This site asks a binder to satisfy mixed chemistry: acidic and basic side chains lie among exposed aromatic rings, spread across strands and loops, so charge pairing and nonpolar packing have to coexist. The target was a bacterial DUF4160 domain-containing protein, possibly represented by a single domain, and the binder was an antibody Fv.

Target sequence: MPTVLRKNGFRFHFYFADEFEPPHIHVEKGGNGCKFWLQPIGLSRNEGFKQHELNKIYHIIEENHGQLLAAWRTRFGHL

Starting Fv: VH: QVQLQQPGAELVKPGASVKLSCKASGYSGGMFYIHWVKQRPGHGLEWIGEISLKRGGANYNEKIQKKATLTADKSSSTAFMQLSSLTSEDSAVYYCARDDHTNPLDVWGAGTTVTVSS VL: DILLTQSPAILSVSPGERVSFSCRASQSVIRILHWYQQRTNGSPRLLIKYAKYLASGIPSRFSGSGSGTDFTLSINSVESEDIANYYCQQFFEFGATFGSGTKLEIK

Here is the predicted structure of the unmutated complex.
Amino acid sequence: MPTVLRKNGFRFHFYFADEFEPPHIHVEKGGNGCKFWLQPIGLSRNEGFKQHELNKIYHIIEENHGQLLAAWRTRFGHL
Amino acid sequence: QVQLQQPGAELVKPGASVKLSCKASGYSGGMFYIHWVKQRPGHGLEWIGEISLKRGGANYNEKIQKKATLTADKSSSTAFMQLSSLTSEDSAVYYCARDDHTNPLDVWGAGTTVTVSS
Amino acid sequence: DILLTQSPAILSVSPGERVSFSCRASQSVIRILHWYQQRTNGSPRLLIKYAKYLASGIPSRFSGSGSGTDFTLSINSVESEDIANYYCQQFFEFGATFGSGTKLEIK
């Protein structure tokens, strides 16, 4: 799975997606994972991250939002 | 093609616990979630929670009293829901449904009818 | 906390008529809203995903529209096999929320 961003030990990556899915990003660190929507930013699913970790992830997504959306558009050709 | 197998019925006494199973078959081992949904007779659908068959992480409906504990056995591709401290209000059909993060709840089990009676 | 309100509770129509089901969210779910059909004594069945995309195997007489807070499921020519309860569901925030449901009856 292509990595889009690495920050503070978190790996931000895409997963296989239907062409009709809204923009989103998967995040992993250690054995934990989550999924965030990008338009607008919102937690979709959490697999083991604590709330303070989710808050850090949210902030990283906010700071890199344009990069993440551009990478989505390049990979899947839509918004 | 994915199928979900649930036992048809469970009869239990008030105050007891029951462990419901949902066995997945016919999947290729991708990202895969099992959701649990409660339906009392004459009522709509109530989401209980979800569990990842890959990672084992569970999320629960925070708006309702927690009665459920979700677990999974990866080796058998089986999700479990344990319901505790049962009352007559827990008498319902309990469905499991799969979610591969692309197709939400596109495969459903037939449901397990839980009857809480003395 | 997202509340989904479906209206009306019961729709009663003649065969061949167009019918529409309304679902309103208490806050925006963008387009992370799905529709399910449940026939009497049956399990729910996915009809529409992400507000407007037909699920696999669903007849083209079904369609969906909307975004944000207001969503509509439509059947352009109702058939007797469409007698069922219809539920909307959001997946935008952690966890799912189902609407209260709308029962479709055929006159």
């Amino acid at each position: 799975m292509p990595t889009v961003l690495r920050k503070n030990g978190f790996r931000f990556h895409f997963y296989f997606a239907d062409e009709f899915e809204p923009p989103h990003i998967h995040v992993e660190k250690g054995g934990n994972g989550c999924k965030f929507w990008l338009q607008p930013i919102g937690l979709s699913r959490n697999e083991g991250f604590k709330q303070h970790e989710l808050n850090k992830i949210y902030h990283i997504i906010e700071e890199n939002h344009g990069q993440l959306l551009a990478a989505w558009r390049t990979r899947f050709g839509h918004l | 093609q994915v199928q979900l197998q649930q036992p048809g019925a469970e009869l239990v006494k008030p105050g007891a616990s029951v462990k419901l199973s949902c066995k997945a078959s016919g999947y290729s081992g991708g990202m895969f979630y099992i959701h649990w949904v409660k339906q009392r007779p004459g009522h709509g659908l109530e989401w209980i929670g979800e569990i990842s068959l890959k990672r084992g992480g569970a999320n629960y409906n925070e708006k309702i009293q927690k009665k459920a504990t979700l677990t999974a056995d990866k080796s058998s591709s089986t999700a479990f829901m344990q319901l505790s401290s049962l009352t007559s209000e827990d008498s319902a059909v309990y469905y499991c449904a799969r979610d591969d993060h692309t197709n939400p709840l596109d495969v459903w089990g037939a449901g397990t009818t839980v009857t809480v009676s003395s | 906390d997202i509340l989904l309100t479906q209206s009306p509770a019961i729709l009663s129509v003649s065969p061949g008529e167009r019918v529409s089901f309304s679902c309103r969210a208490s806050q925006s779910v963008i387009r992370i809203l799905h529709w399910y059909q449940q026939r009497t004594n049956g399990s729910p069945r996915l009809l529409i995903k992400y507000a407007k995309y037909l699920a696999s195997g669903i007849p083209s007489r079904f369609s969906g529209s909307g975004s944000g807070t207001d969503f509509t499921l439509s059947i352009n020519s109702v058939e007797s096999e469409d007698i069922a309860n219809y539920y909307c569901q959001q997946f935008f925030e952690f966890g799912a929320t189902f609407g209260s449901g709308t029962k479709l009856e055929i006159k």

All structures and effects on binding were computed from predictions of the interface, and none was measured. Binder residues carry HC or LC for the heavy or light chain, numbered sequentially along each chain; residues without a prefix are the target's.

## Mutant 1

HC L53M/LC K49L was predicted to bind better than the starting Fv and became the running best. In the framework, LC K49 had formed a salt bridge with D18, whereas leucine packed against F20 in the same target loop. Covering an exposed ring may be worth more than a solvated ion pair. HC 53, in CDR-H2, made no lasting contact either way, though an indirect contribution remains possible.

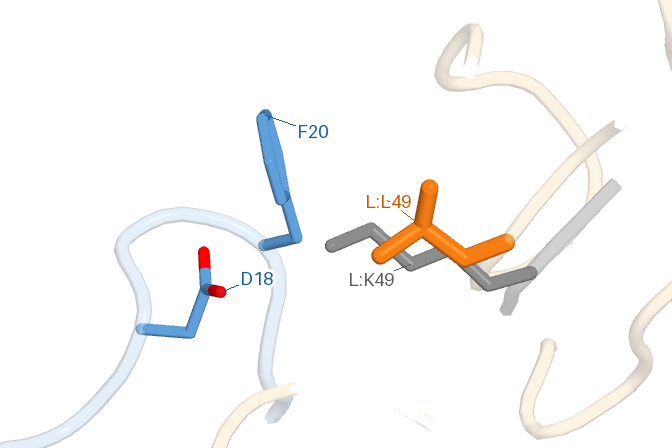
LC K49L beside D18 and F20, with the old side chain in gray, the new one in orange and target residues in blue. Only one of the repeated predictions is pictured each time, with dashes for its possible hydrogen bonds; the discussion ignores those that don't recur across predictions.

## Mutant 2

With HC Y33I/LC R31Y, the modelled interface deteriorated sharply. In CDR-H1, HC Y33 had lain against R45 and E47 and hydrogen-bonded to E47. In CDR-L1, LC R31 had hydrogen-bonded to the F20 backbone and rested on P22. The mutant could not be placed reliably, so its contacts are unknown and either substitution could be responsible.

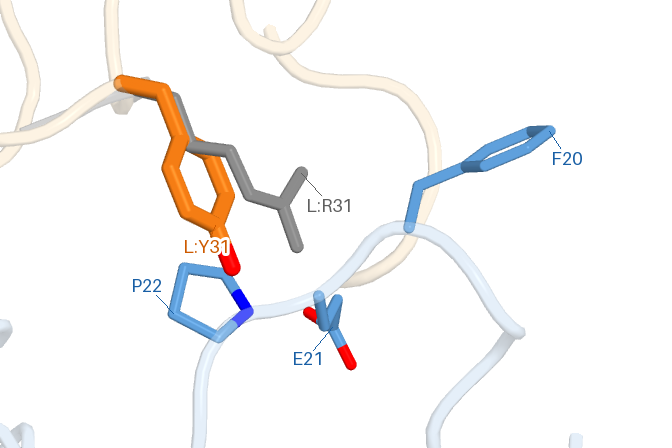
LC R31Y with target residues F20, E21 and P22.

## Mutant 3

HC G57V/LC F94T was a better predicted binder, and both substitutions were carried forward. Valine gave CDR-H2 new packing against E47, which HC S52 now also touched. In CDR-L3, LC F94 had only grazed L43, S44 and R45, while threonine hydrogen-bonded to the S44 backbone through both its main chain and side chain. A small polar residue plausibly suits this strand, although the gain belongs to the pair.

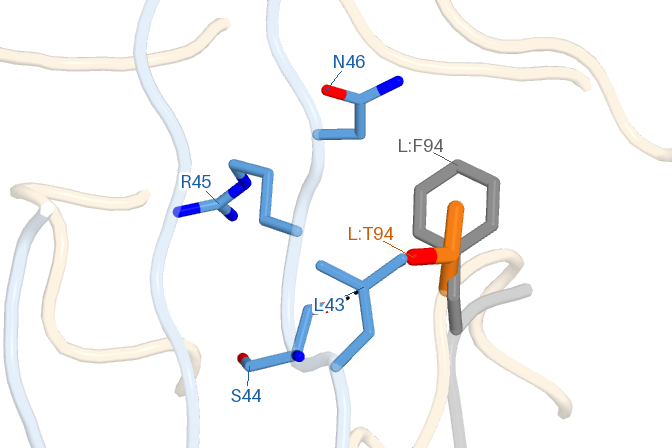
LC F94T with target residues L43, S44, R45 and N46.

## Mutant 4

HC Y33R/HC N59H was predicted to destabilize the complex severely. It replaced the ring lying on R45 and E47, along with the CDR-H2 asparagine that hydrogen-bonded to the N46 backbone. Arginine at HC 33 could be repelled by R45, but no trustworthy binding geometry emerged to test that idea.

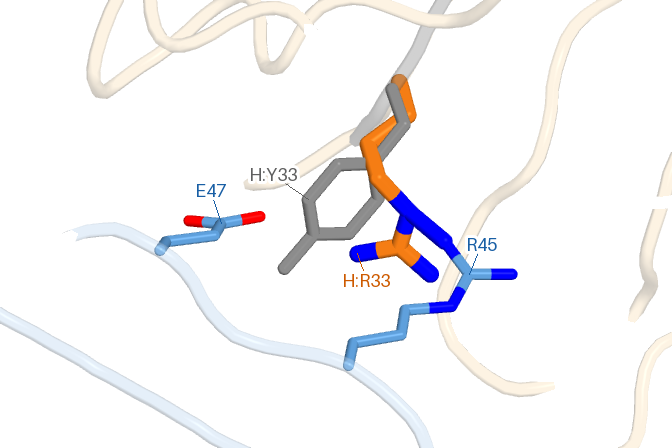
HC Y33R with target residues R45 and E47.

## Mutant 5

LC Y50M/LC Y53W was a much poorer predicted binder. In CDR-L2, LC Y50 had covered F20, E21 and P22; methionine no longer reached P22. LC W53 packed on F20 as tyrosine had. Elsewhere, the HC M31 backbone lost its hydrogen bond to Y15. These modest changes do not explain so large a drop.

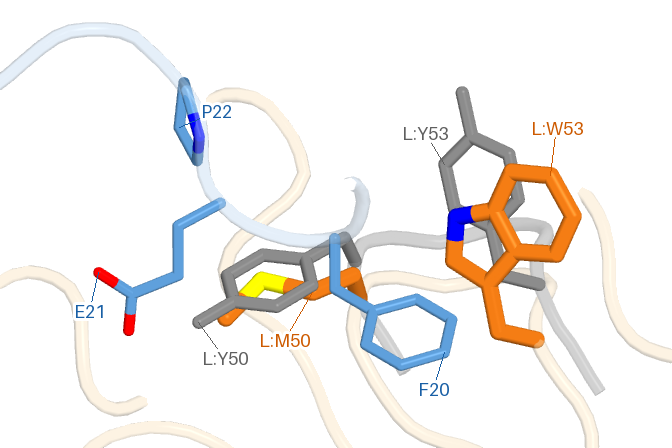
LC Y50M/LC Y53W with target residues F20, E21 and P22.

## Mutant 6

The modelled interface deteriorated with HC Y33W/LC R31K. Tryptophan preserved the packing on R45 and E47 but lacked the hydrogen bond to E47. Lysine kept the charge of LC R31 yet held neither the F20 backbone nor P22, suggesting that those contacts need arginine's reach and flat guanidinium group. The HC M31 backbone bond to Y15 also disappeared.

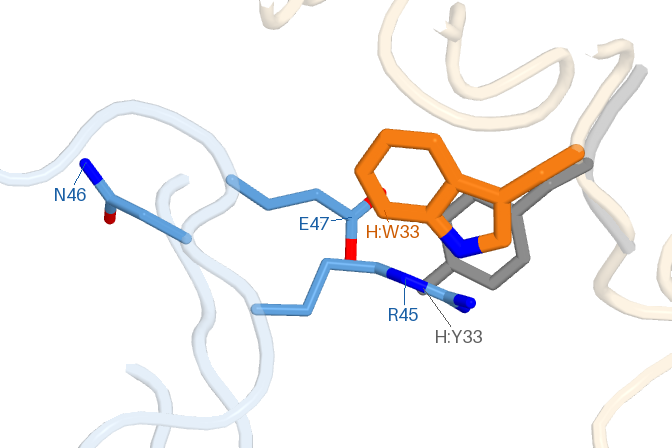
HC Y33W with target residues R45, N46 and E47.

## Mutant 7

HC D99E/LC R31L was predicted to bind worse. In CDR-H3, glutamate maintained the salt bridge that HC D99 had made with R45. Leucine, which has no side-chain hydrogen-bond donor, lost hold of F20 and P22, making it the likelier cause. New packing of HC E50 on R45 and HC T102 on A17 did not compensate.

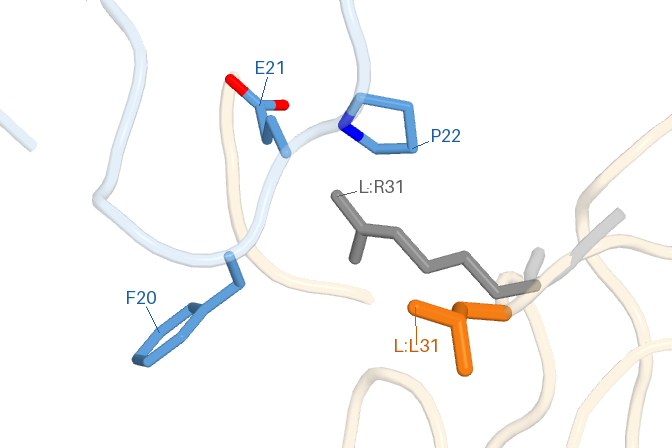
LC R31L with target residues F20, E21 and P22.

## Mutant 8

HC P104Y/LC I30T improved the modelled interface and became the running best. Proline in CDR-H3 had made no persistent contact, whereas tyrosine packed against D18 and hydrogen-bonded to it. Neighbouring HC N103 also engaged W37 and S44, perhaps because removing proline freed the loop. These gains apparently outweighed the reduced contact of LC 30 with P40 and the loss of hydrogen bonds from HC M31 to Y15 and from the LC T94 side chain to S44.

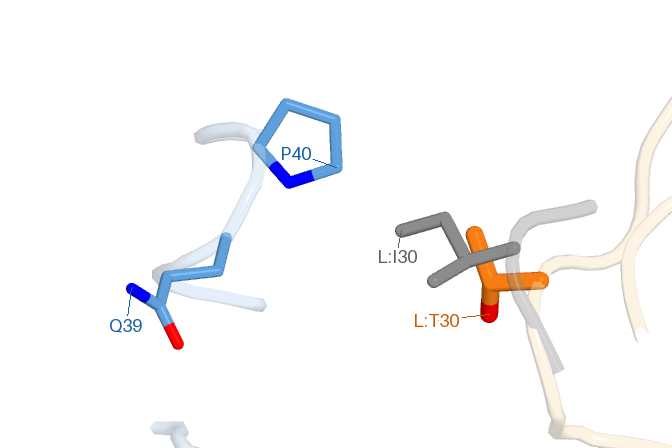
LC I30T with target residues Q39 and P40.

## Mutant 9

LC I32V/LC L49G left predicted binding about the same, so the running best stood. The shorter valine in CDR-L1 kept W37 but lost P22, and glycine gave up the leucine's packing on F20. Neither lost contact seemed essential, which also cautions against crediting the first mutant's gain to F20 packing alone.

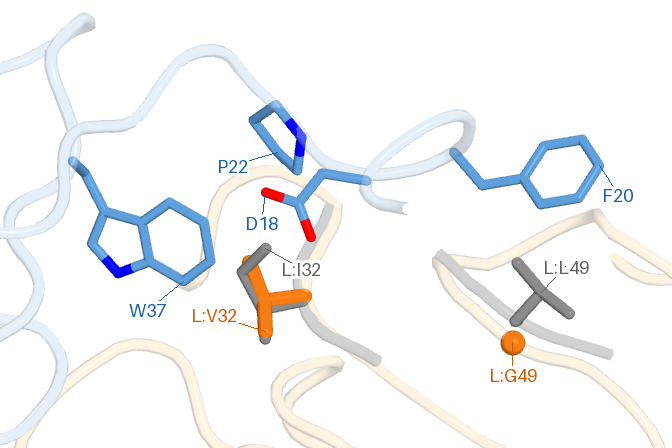
LC I32V/LC L49G with target residues D18, F20, P22 and W37.

## Mutant 10

HC E50R/HC T102K was predicted to destabilize the complex. The reversal in CDR-H2 replaced a salt bridge to R45 with a positive charge close to it. Nearby, HC N59 lost its bond to N46 and LC F91 its packing on R45. In CDR-H3, lysine turned a marginal contact into a salt bridge with D18 and packing on E21, but repulsion at R45 probably dominated.

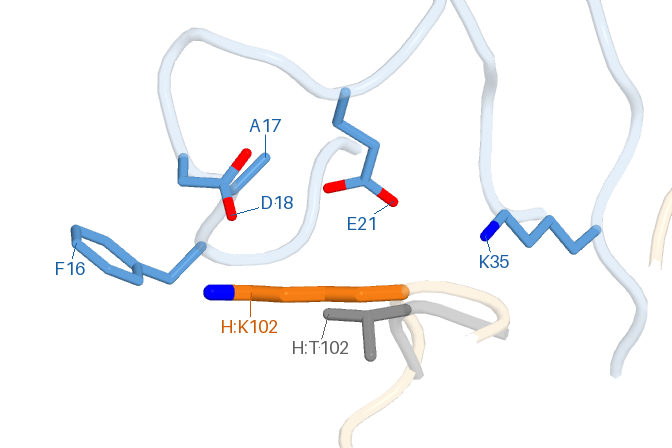
HC T102K with target residues F16, A17, D18, E21 and K35.

## Mutant 11

For HC D99G/LC Y50W, the modelled interface was essentially as good as before, and neither substitution was kept. Glycine abandoned the salt bridge to R45. Tryptophan retained F20, E21 and P22 and extended to W37, while HC H101 gained a hydrogen bond to the F16 backbone. Either the gains offset the loss, or that salt bridge mattered little.

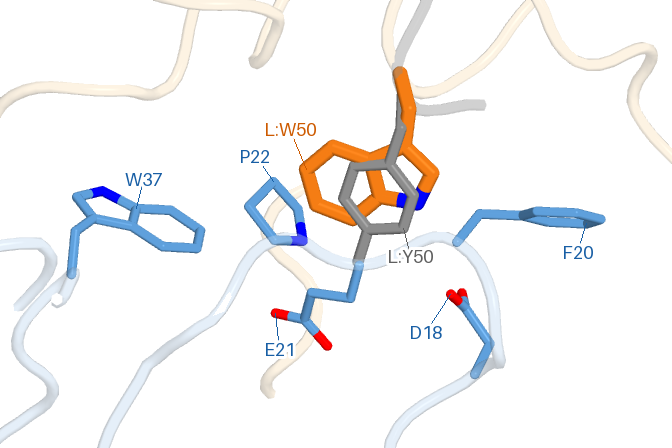
LC Y50W with target residues D18, F20, E21, P22 and W37.

## Mutant 12

HC V57K/LC F92M was predicted to bind about as well as the running best, which stayed in place. Lysine traded packing on E47 for a hydrogen bond to N32. In CDR-L3, methionine reproduced both the packing and the main-chain hydrogen bond that LC F92 had made with W37, so a ring appeared unnecessary there.

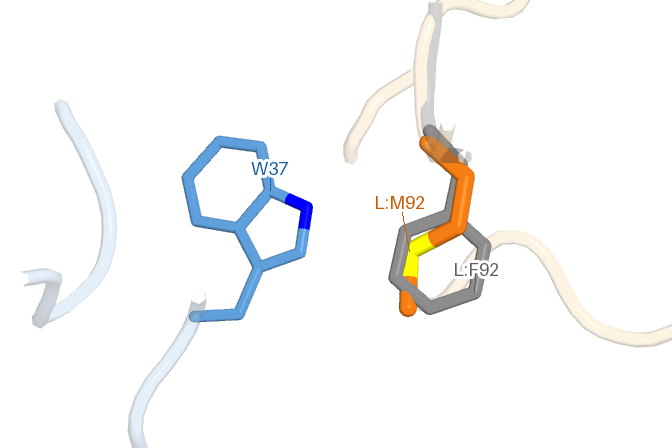
LC F92M with target residue W37.

## Mutant 13

HC Y104F/LC Y50A was a poorer predicted binder. Without the hydroxyl, HC 104 lost its hydrogen bond to D18 and scarcely met that residue. Alanine at LC 50 only brushed F20 and left E21 and P22 behind. Both substitutions withdrew contacts from the same target loop, and their effects could not be separated.

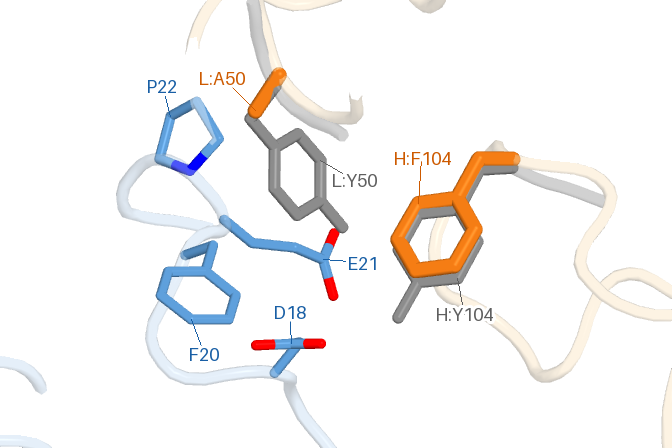
LC Y50A/HC Y104F with target residues D18, F20, E21 and P22.

## Mutant 14

HC R55V/LC Y53H was predicted to bind worse. From CDR-H2, HC R55 had formed salt bridges with E28 and E47, hydrogen-bonded to the G31 backbone and packed on N32 and E47. Valine kept only the E47 packing. Since histidine at LC 53 still lay against F20, removing the cation from this acidic patch was the more probable cause.

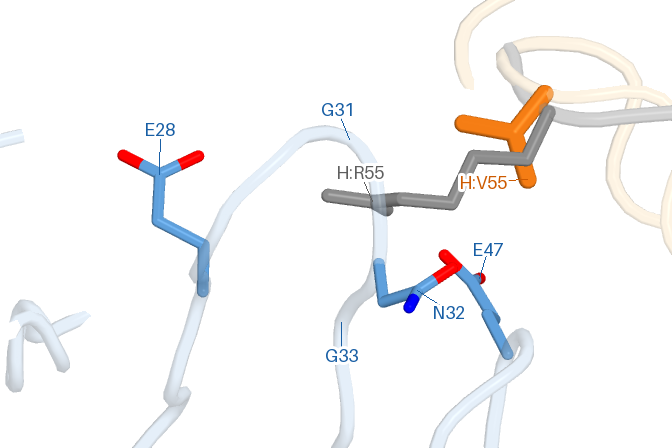
HC R55V with target residues E28, G31, N32, G33 and E47.

## Mutant 15

HC M31D/HC Y33F was predicted to stabilize the complex and became the running best. In CDR-H1, methionine had by now drifted almost clear of Y15; aspartate packed against it and formed a hydrogen bond, a natural pairing of carboxylate and phenol. Phenylalanine stayed on R45 and E47 without the hydrogen bond to E47, suggesting that the ring mattered more than its hydroxyl. HC E50 also regained packing on R45.

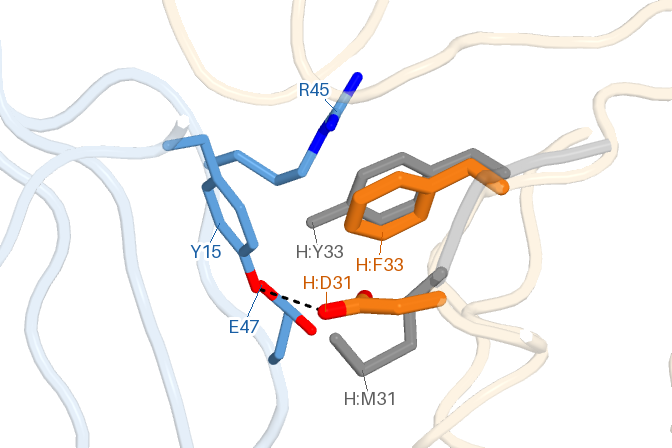
HC Y33F/HC M31D with target residues Y15, R45 and E47.

## Mutant 16

With HC D99Q/LC R31L, the modelled interface deteriorated. Neutral glutamine made only glancing contact with R45, and HC E50 lost its salt bridge there too. Leucine again failed to hold F20 and P22, and LC L49 also left F20. New hydrogen bonds from HC N103 to E21 and R45 apparently could not offset weakening both regions.

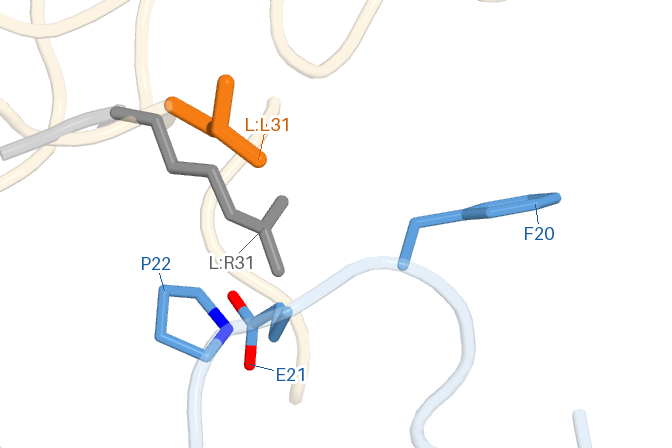
LC R31L with target residues F20, E21 and P22.

## What the predictions favor

The best design overall was mutant 15, a far better predicted binder than the start, with a confidently modelled interface. It carried HC M31D/Y33F/L53M/G57V/P104Y and LC I30T/K49L/F94T.

Final Fv: VH: QVQLQQPGAELVKPGASVKLSCKASGYSGGDFFIHWVKQRPGHGLEWIGEISMKRGVANYNEKIQKKATLTADKSSSTAFMQLSSLTSEDSAVYYCARDDHTNYLDVWGAGTTVTVSS VL: DILLTQSPAILSVSPGERVSFSCRASQSVTRILHWYQQRTNGSPRLLILYAKYLASGIPSRFSGSGSGTDFTLSINSVESEDIANYYCQQFFETGATFGSGTKLEIK

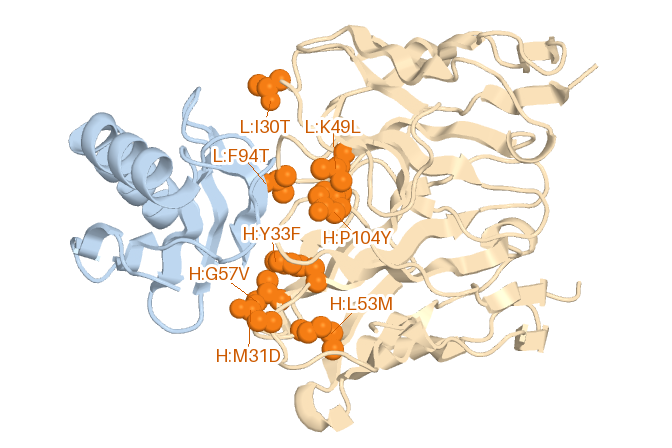
The whole final complex, with the target in pale blue, the binder in pale orange and side chains that differ from the start as orange spheres.

Substitutions always came in pairs, so preferences at single positions are inferences. Around R45, E47 and E28, the predictions favor complementary charges beside an aromatic ring: glutamate at HC 50, arginine at HC 55 and phenylalanine or tyrosine at HC 33. Aspartate at HC 99 also paired with R45, but could be removed alongside LC Y50W without predicted cost.

For the loop from F20 to P22, they favor arginine at LC 31 and a large aromatic at LC 50. Every mutant that replaced LC R31 was predicted to bind worse. W37 suited nonpolar side chains at LC 32 and LC 92, with some latitude in shape. Small polar residues fitted Y15 (aspartate at HC 31), S44 (threonine at LC 94) and the N46 backbone (asparagine at HC 59). Tyrosine at HC 104 is less certain, since its D18 contact was not among those of the final model.

The changes to avoid, on these predictions, are a positive charge facing R45, a nonaromatic residue at HC 33 or LC 50, and the loss of arginine at HC 55 or LC 31.